The target is the bacterial alkyl hydroperoxide reductase AhpD.

Target sequence: MRLETVIDALPAYAGDLRQNLDCVLSERGSPGLDAKQIRAVALASAIAARHRPLTEAITAFAAEELDERELDGVRSVTMVMGMTNIYYRFTHLVSNREYGGLRAGLRVGVLADPGIDKLTFELAAMAVSAINGCGLCMDSHEKVLRERAVGAEAVQSAVRIAAVVNALAVTLEQPRDAGAGPGRAELAGAA

Starting binder sequence: GDYDLVQIAEIGAMRIIAMNVDDDDLSEDEVNELLDEVVDYVLEQGPEDLDEAIDAAVAKFASR

The predicted pose of the binder on its target:
Amino acid sequence: MRLETVIDALPAYAGDLRQNLDCVLSERGSPGLDAKQIRAVALASAIAARHRPLTEAITAFAAEELDERELDGVRSVTMVMGMTNIYYRFTHLVSNREYGGLRAGLRVGVLADPGIDKLTFELAAMAVSAINGCGLCMDSHEKVLRERAVGAEAVQSAVRIAAVVNALAVTLEQPRDAGAGPGRAELAGAA
Amino acid sequence: GDYDLVQIAEIGAMRIIAMNVDDDDLSEDEVNELLDEVVDYVLEQGPEDLDEAIDAAVAKFASR
Repeated sequence: MRLETVIDALPAYAGDLRQNLDCVLSERGSPGLDAKQIRAVALASAIAARHRPLTEAITAFAAEELDERELDGVRSVTMVMGMTNIYYRFTHLVSNREYGGLRAGLRVGVLADPGIDKLTFELAAMAVSAINGCGLCMDSHEKVLRERAVGAEAVQSAVRIAAVVNALAVTLEQPRDAGAGPGRAELAGAA
Repeated sequence: GDYDLVQIAEIGAMRIIAMNVDDDDLSEDEVNELLDEVVDYVLEQGPEDLDEAIDAAVAKFASR
């Protein structure tokens, strides 16, 4: 499935979402990010938002700049964040502070060679951490990015991509417009 | 002590690994061992100075 088909299937109330998506997926609309970083962040965000047809469409978009090893690198970001965003959000938010004194025991060995460059990894990790709502994780990724001279505008761009992609997944889970063509029916039914 | 000592140390350790591991020779098992080593180092520095312990660990492990 192509990203254009996903966009065309959006309901009438989602006009702003189409405009926001066109914006954030462009280099002009995501200042501080290059075409590869935009695509890695978009793919990680789609995976974290958990709407399979959207993930397939954004995988095709990402493959314009990412090879198969790098696509698996992005998938590894979402795997690691899928564990750590849950765990550290739990230890941060639970009232019993005892858990902040216990070791997690979670293995993150994939960090040895994740398949994508470290800055792209951290930008994608920030986006996923924003979707999953782990404040401690976001602060940690922001510190790494800033220490490597990635400006606040680039970090903001990554999170804007995450926000728009997540909203797209949410919208695609909703009923489709009456009389929609087969493409819209396929998008709505793929969840 | 600080209730949040271990979670902060673990998040700091993962940050150190993200910044420090430029060495493509490390295996996945060796990264997990380094995580444990960095956590132990940060915790040994003392709870009152945990932010300083993380900064010291960054300096210690970033050049490896």

All structures and binding effects described here are computed predictions, and none has been measured.

What happens when the binder takes Y3F in its opening loop, with I11V and M14L in helix 1? The design ranks about the same, so the mutations are set aside. F3 keeps the tyrosine's contacts with the target's R97 and G101. V11 and L14 still lie against target Y88 but lose L136 and T84 respectively. New polar contacts elsewhere, including a salt bridge from binder R15 to target E147, may offset the reduced packing.

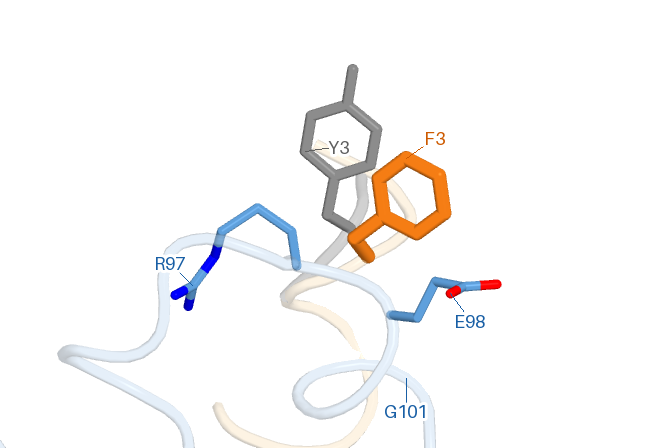
Y3F near target R97, E98 and G101, with the old side chain gray, the new one orange and target residues blue. Dashes in these pictures mark polar contacts in a single prediction; the text goes by what most predictions agree on, which may be fewer bonds.

How does D4Y, in the same binder loop, fare? It is predicted to be harmless but brings no gain, and is not kept. The aspartate forms a salt bridge with target R97, whereas the tyrosine only grazes target G100. That bridge appears dispensable.

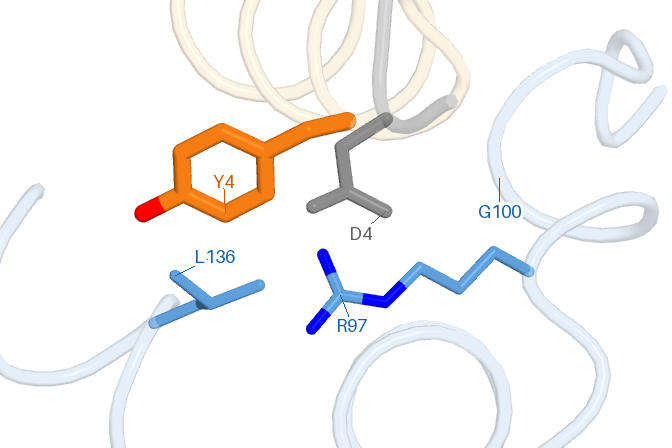
D4Y with target R97, G100 and L136.

What does E10M do in the binder's helix 1? This design ranks far lower. E10 rests against the target's Y88, R103 and A104, and hydrogen-bonds to Y88 and the A104 backbone. With methionine, the binder has no reliable modelled placement. An uncharged, hydrophobic side chain probably cannot replace the carboxylate in this polar site.

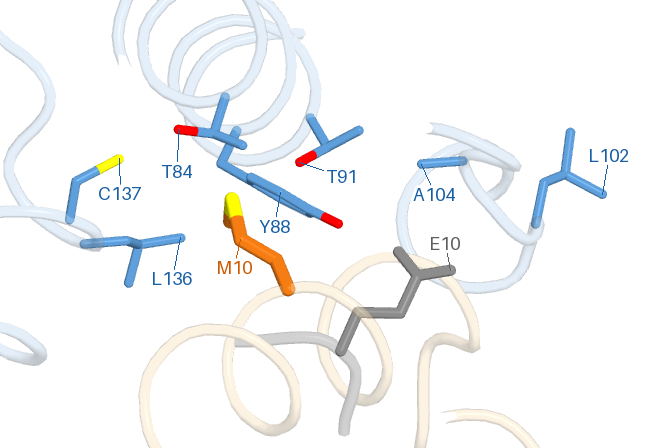
E10M, laid onto the earlier design's pose, with target residues including Y88, L102 and A104.

What comes of pairing Y3W with L5I, at the start of the binder's helix 1? The ranking hardly moves, and neither is adopted. W3 gives up the tyrosine's contacts with target R97 and G101, while I5, like leucine, just brushes target G100. This end of the binder seems to contribute little.

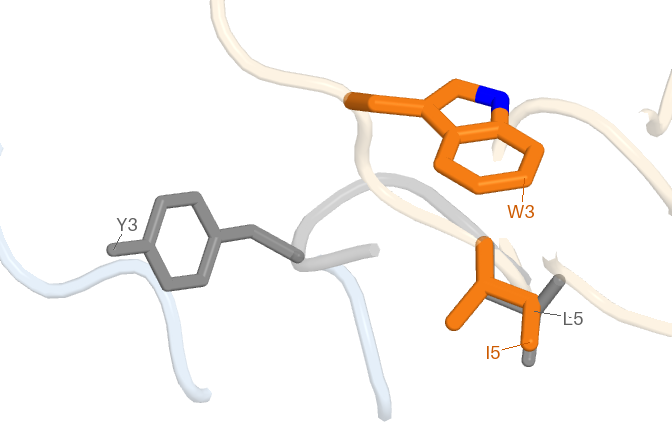
Y3W and L5I, with the old binder laid onto the new pose and no target residue near enough to draw.

How does the binder respond to E10Q? The mutation is predicted to be harmful. Glutamine keeps the hydrogen bonds and packing with the target's Y88, R103 and A104, so lost contacts do not explain the drop. The likely difference is charge, since a neutral amide complements the nearby arginine less well than a carboxylate does.

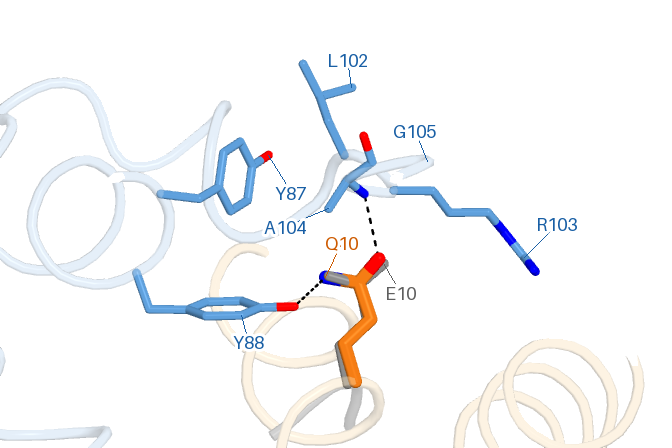
E10Q with target residues including Y88, R103 and A104.

What is the effect of I17E, further along the binder's helix 1? The design falls far down the ranking. I17 makes only light contact with target L111 and K118, yet with glutamate the complex cannot be modelled with confidence. A charge may be costly beside that leucine, or the isoleucine may support the binder's own fold.

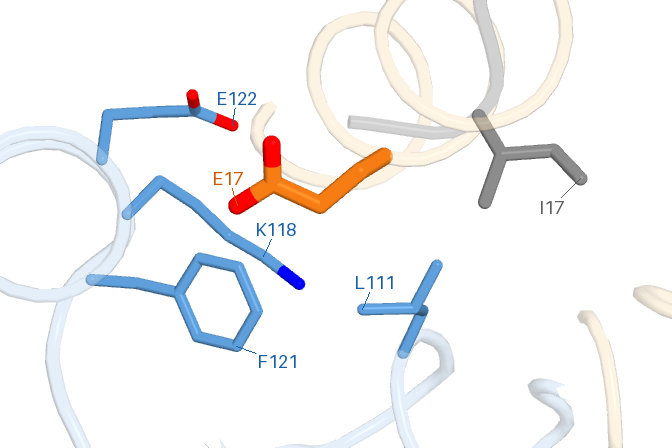
I17E with target L111, K118, F121 and E122.

Where does V31M, in the binder's helix 2, leave the design? It ranks roughly level, and valine stays. The longer methionine keeps the contacts with target G109 and A112 and also reaches L111, while the salt bridge to target R107 passes from binder D36 to D29. The extra reach brings no clear predicted benefit.

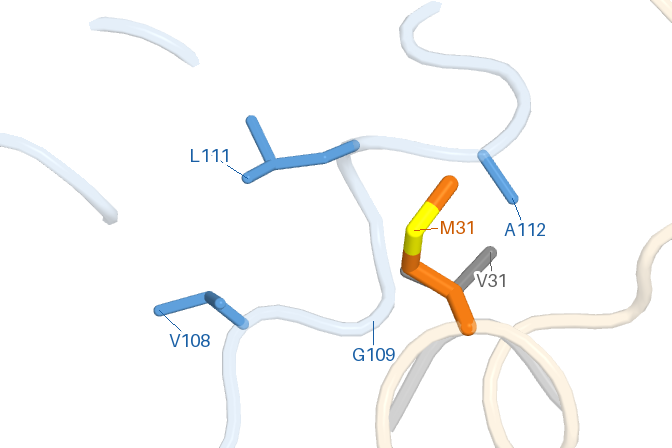
V31M with target V108, G109, L111 and A112.

What happens with E10F and A18P in the binder's helix 1, plus D40E in helix 2? Together they are predicted to be very harmful, leaving no dependable binding arrangement. Phenylalanine removes E10's charge and hydrogen-bonding group. Proline could distort the helix where A18 skims target K118 and E122, and D40E lengthens an acid paired with target R103. The trial cannot separate these effects.

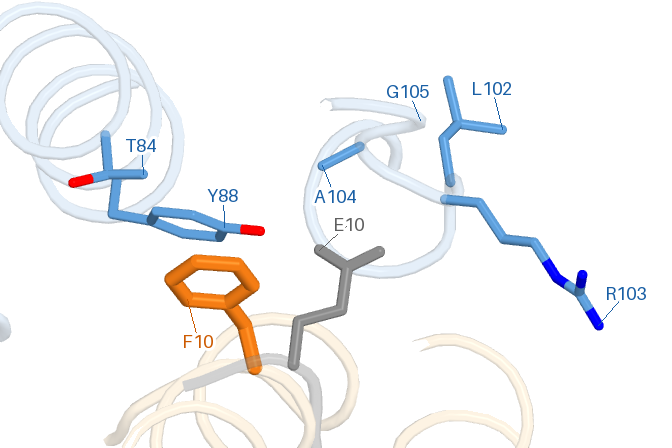
E10F with target residues including Y88, R103 and A104.

How does E10S compare with the best design so far? It ranks lower, and the binder's placement becomes uncertain. Serine can form hydrogen bonds, but it is uncharged and probably too short to span the target's Y88 and A104 as glutamate does.

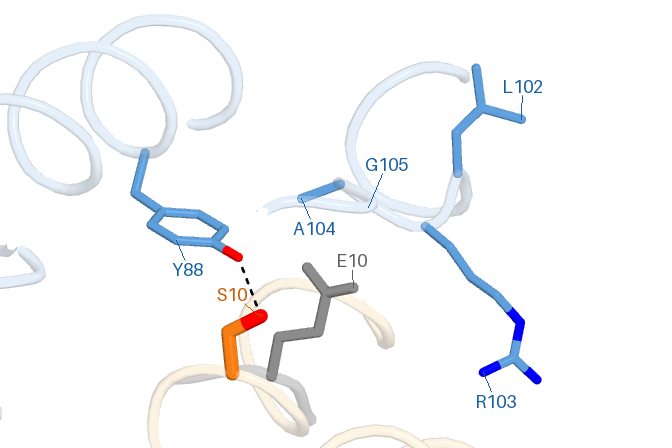
E10S with target Y88, L102, R103, A104 and G105.

And if E10S is combined with N32K in the binder's helix 2? The pair ranks far lower, again without a trustworthy modelled complex. N32 lies against target R107 and hydrogen-bonds to the backbone of V108 and G109. Because the drop exceeds that of E10S alone, lysine seems to add harm, perhaps by disrupting those bonds and placing a positive charge beside the arginine.

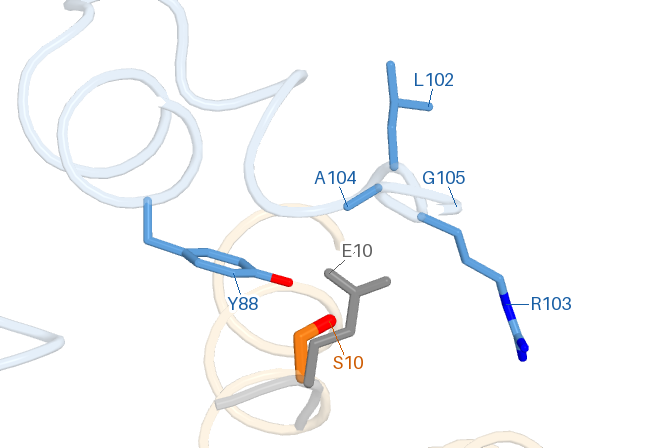
E10S, laid onto the earlier design's pose, with target residues including Y88, R103 and A104.

What does A18L do in the binder's helix 1? It is predicted to be helpful, and this becomes the best design so far. Where alanine only skims the target's K118 and E122, leucine nestles against L111, K118, F121 and E122, and its backbone hydrogen-bonds to K118. It probably fills a hydrophobic space that alanine leaves empty, outweighing some packing lost at binder Q7 and E10.

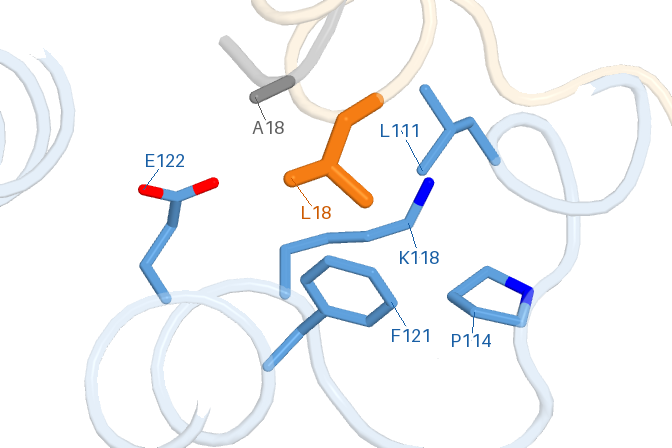
A18L with target L111, P114, K118, F121 and E122.

What follows from adding M19F in helix 1, with Y3P and D24G in the binder's loops? The design ranks higher, and all three are carried forward. F19 keeps methionine's contacts with target K118, V144 and R148 and adds L119 and E122. G24 removes a negative charge near target D113 and makes a backbone hydrogen bond with A112. P3 trades the tyrosine's contacts for a hydrogen bond from its backbone to target R97. Broader packing and less repulsion are both plausible causes, but no single mutation can be credited.

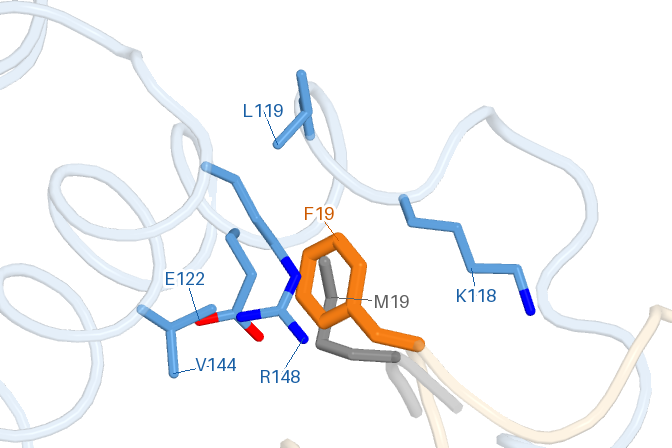
M19F with target K118, L119, E122, V144 and R148.

How do I8E in the binder's helix 1 and L50V in helix 3 fare together? They are predicted to help, and both join the best design so far. Neither position touches the target consistently, before or after. Contacts shift around binder residues 3 to 7, with gains and losses that do not clearly explain the result.

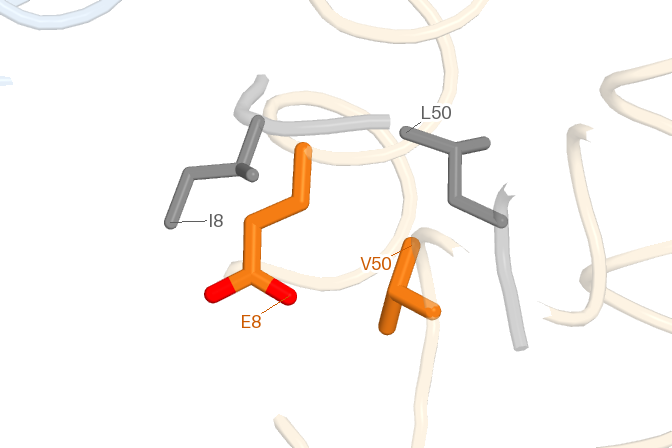
I8E and L50V, with no target residue near enough to draw.

What about I16S, also in the binder's helix 1? This design ranks higher, so serine is kept. Neither side chain has a lasting contact with the target. Elsewhere, binder E10 and D36 gain salt bridges to target R103, while P3 and V6 lose backbone hydrogen bonds. The benefit may come indirectly, from a small shift in how the binder sits.

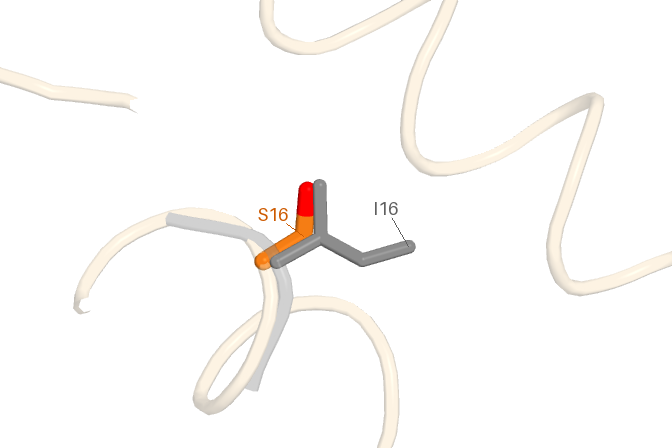
I16S, with no target residue near enough to draw.

What happens when the binder takes R15V in helix 1, D23L in the following loop and E28S in helix 2? The design ranks far lower. R15 lies along the target's E122, H141 and V144 and forms a salt bridge with E122, whereas valine reaches only V144. L23 loses the aspartate's bridge to target K118, though also its repulsion with D113. S28 stays against target G109 and adds a hydrogen bond to its backbone. The lost bridges, including binder E10's to target R103, are a likely cause, but the blame cannot be divided.

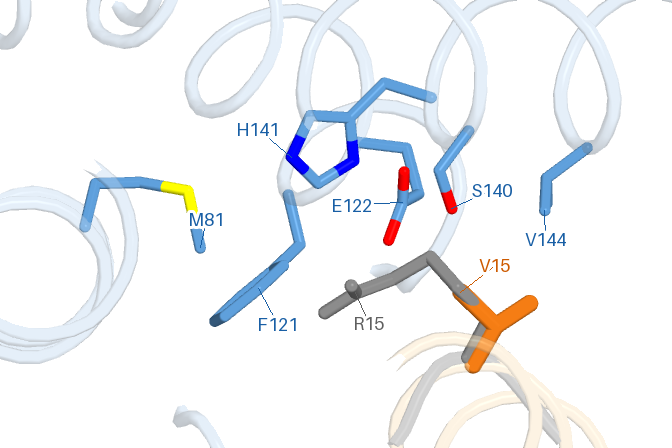
R15V with target residues including E122, H141 and V144.

How does the binder take N20A in helix 1 with E28D in helix 2? The pair is predicted to be neutral and is not retained. Alanine loses only a marginal contact with target R148, and the shorter acid still rests on target G109. Neither substitution changes much at the interface.

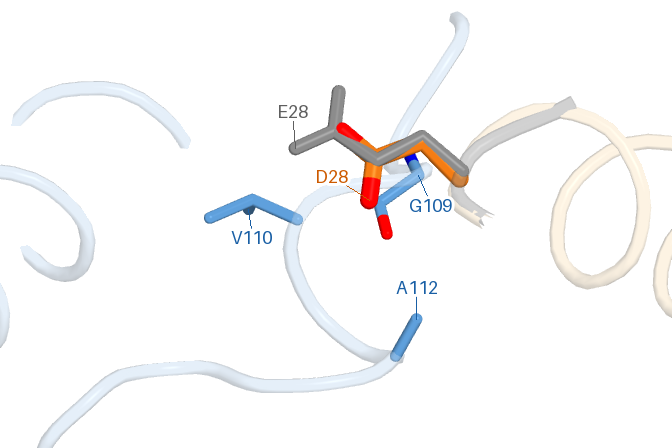
E28D with target G109, V110 and A112.

What results from F19L in the binder's helix 1, with E28S and D36S in helix 2? The combination is predicted to be harmful. L19 retains target V144 and R148 but no longer covers K118, L119 or E122. S36 loses the aspartate's salt bridges to target R103 and R107, while S28 still meets target G109. The bridges from binder E10 and R15 also disappear. Reduced packing and weaker charge pairing could both contribute.

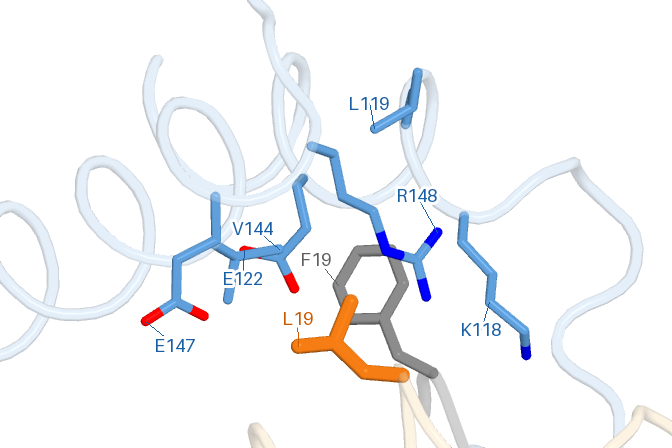
F19L with target residues including K118, L119, V144 and R148.

The best design overall carries Y3P, I8E, I16S, A18L, M19F, D24G and L50V. It ranks far higher than the start, and its interface is predicted with confidence.

Final binder sequence: GDPDLVQEAEIGAMRSILFNVDDGDLSEDEVNELLDEVVDYVLEQGPEDVDEAIDAAVAKFASR

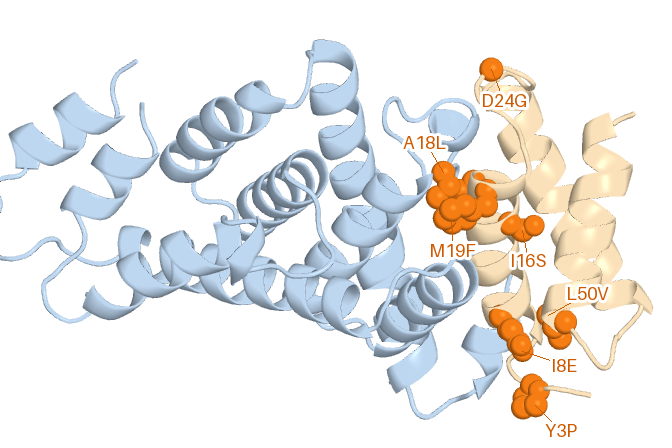
The final complex, with the target pale blue, the binder pale orange and side chains that differ from the start as orange spheres.

The predictions favor a binder whose first helix carries much of the interface. Position 10 wants glutamate, which hydrogen-bonds to the target's Y88 and A104 backbone and pairs with R103. Even glutamine ranks lower there. Binder position 18 favors leucine over alanine, against target F121 and the long side chains of K118 and E122. Beside it, binder F19 spreads across target L119, V144 and R148, though its support comes only from combined mutations. Hydrophobic residues at binder positions 11 and 14 cover the region around target Y88.

Polar contacts complete the modelled fit. Binder R15 pairs with target E122, binder D23 with target K118, and binder D36 and D40 with target R103, while binder N32 holds the target backbone at V108 and G109. These look worth preserving, although none is tested alone. Binder positions 3 to 5 and 31 appear tolerant, and positions away from the interface can still matter. The predictions argue against removing the charge at position 10, putting glutamate at 17 and, less directly, placing lysine at 32 or giving up several salt bridges at once.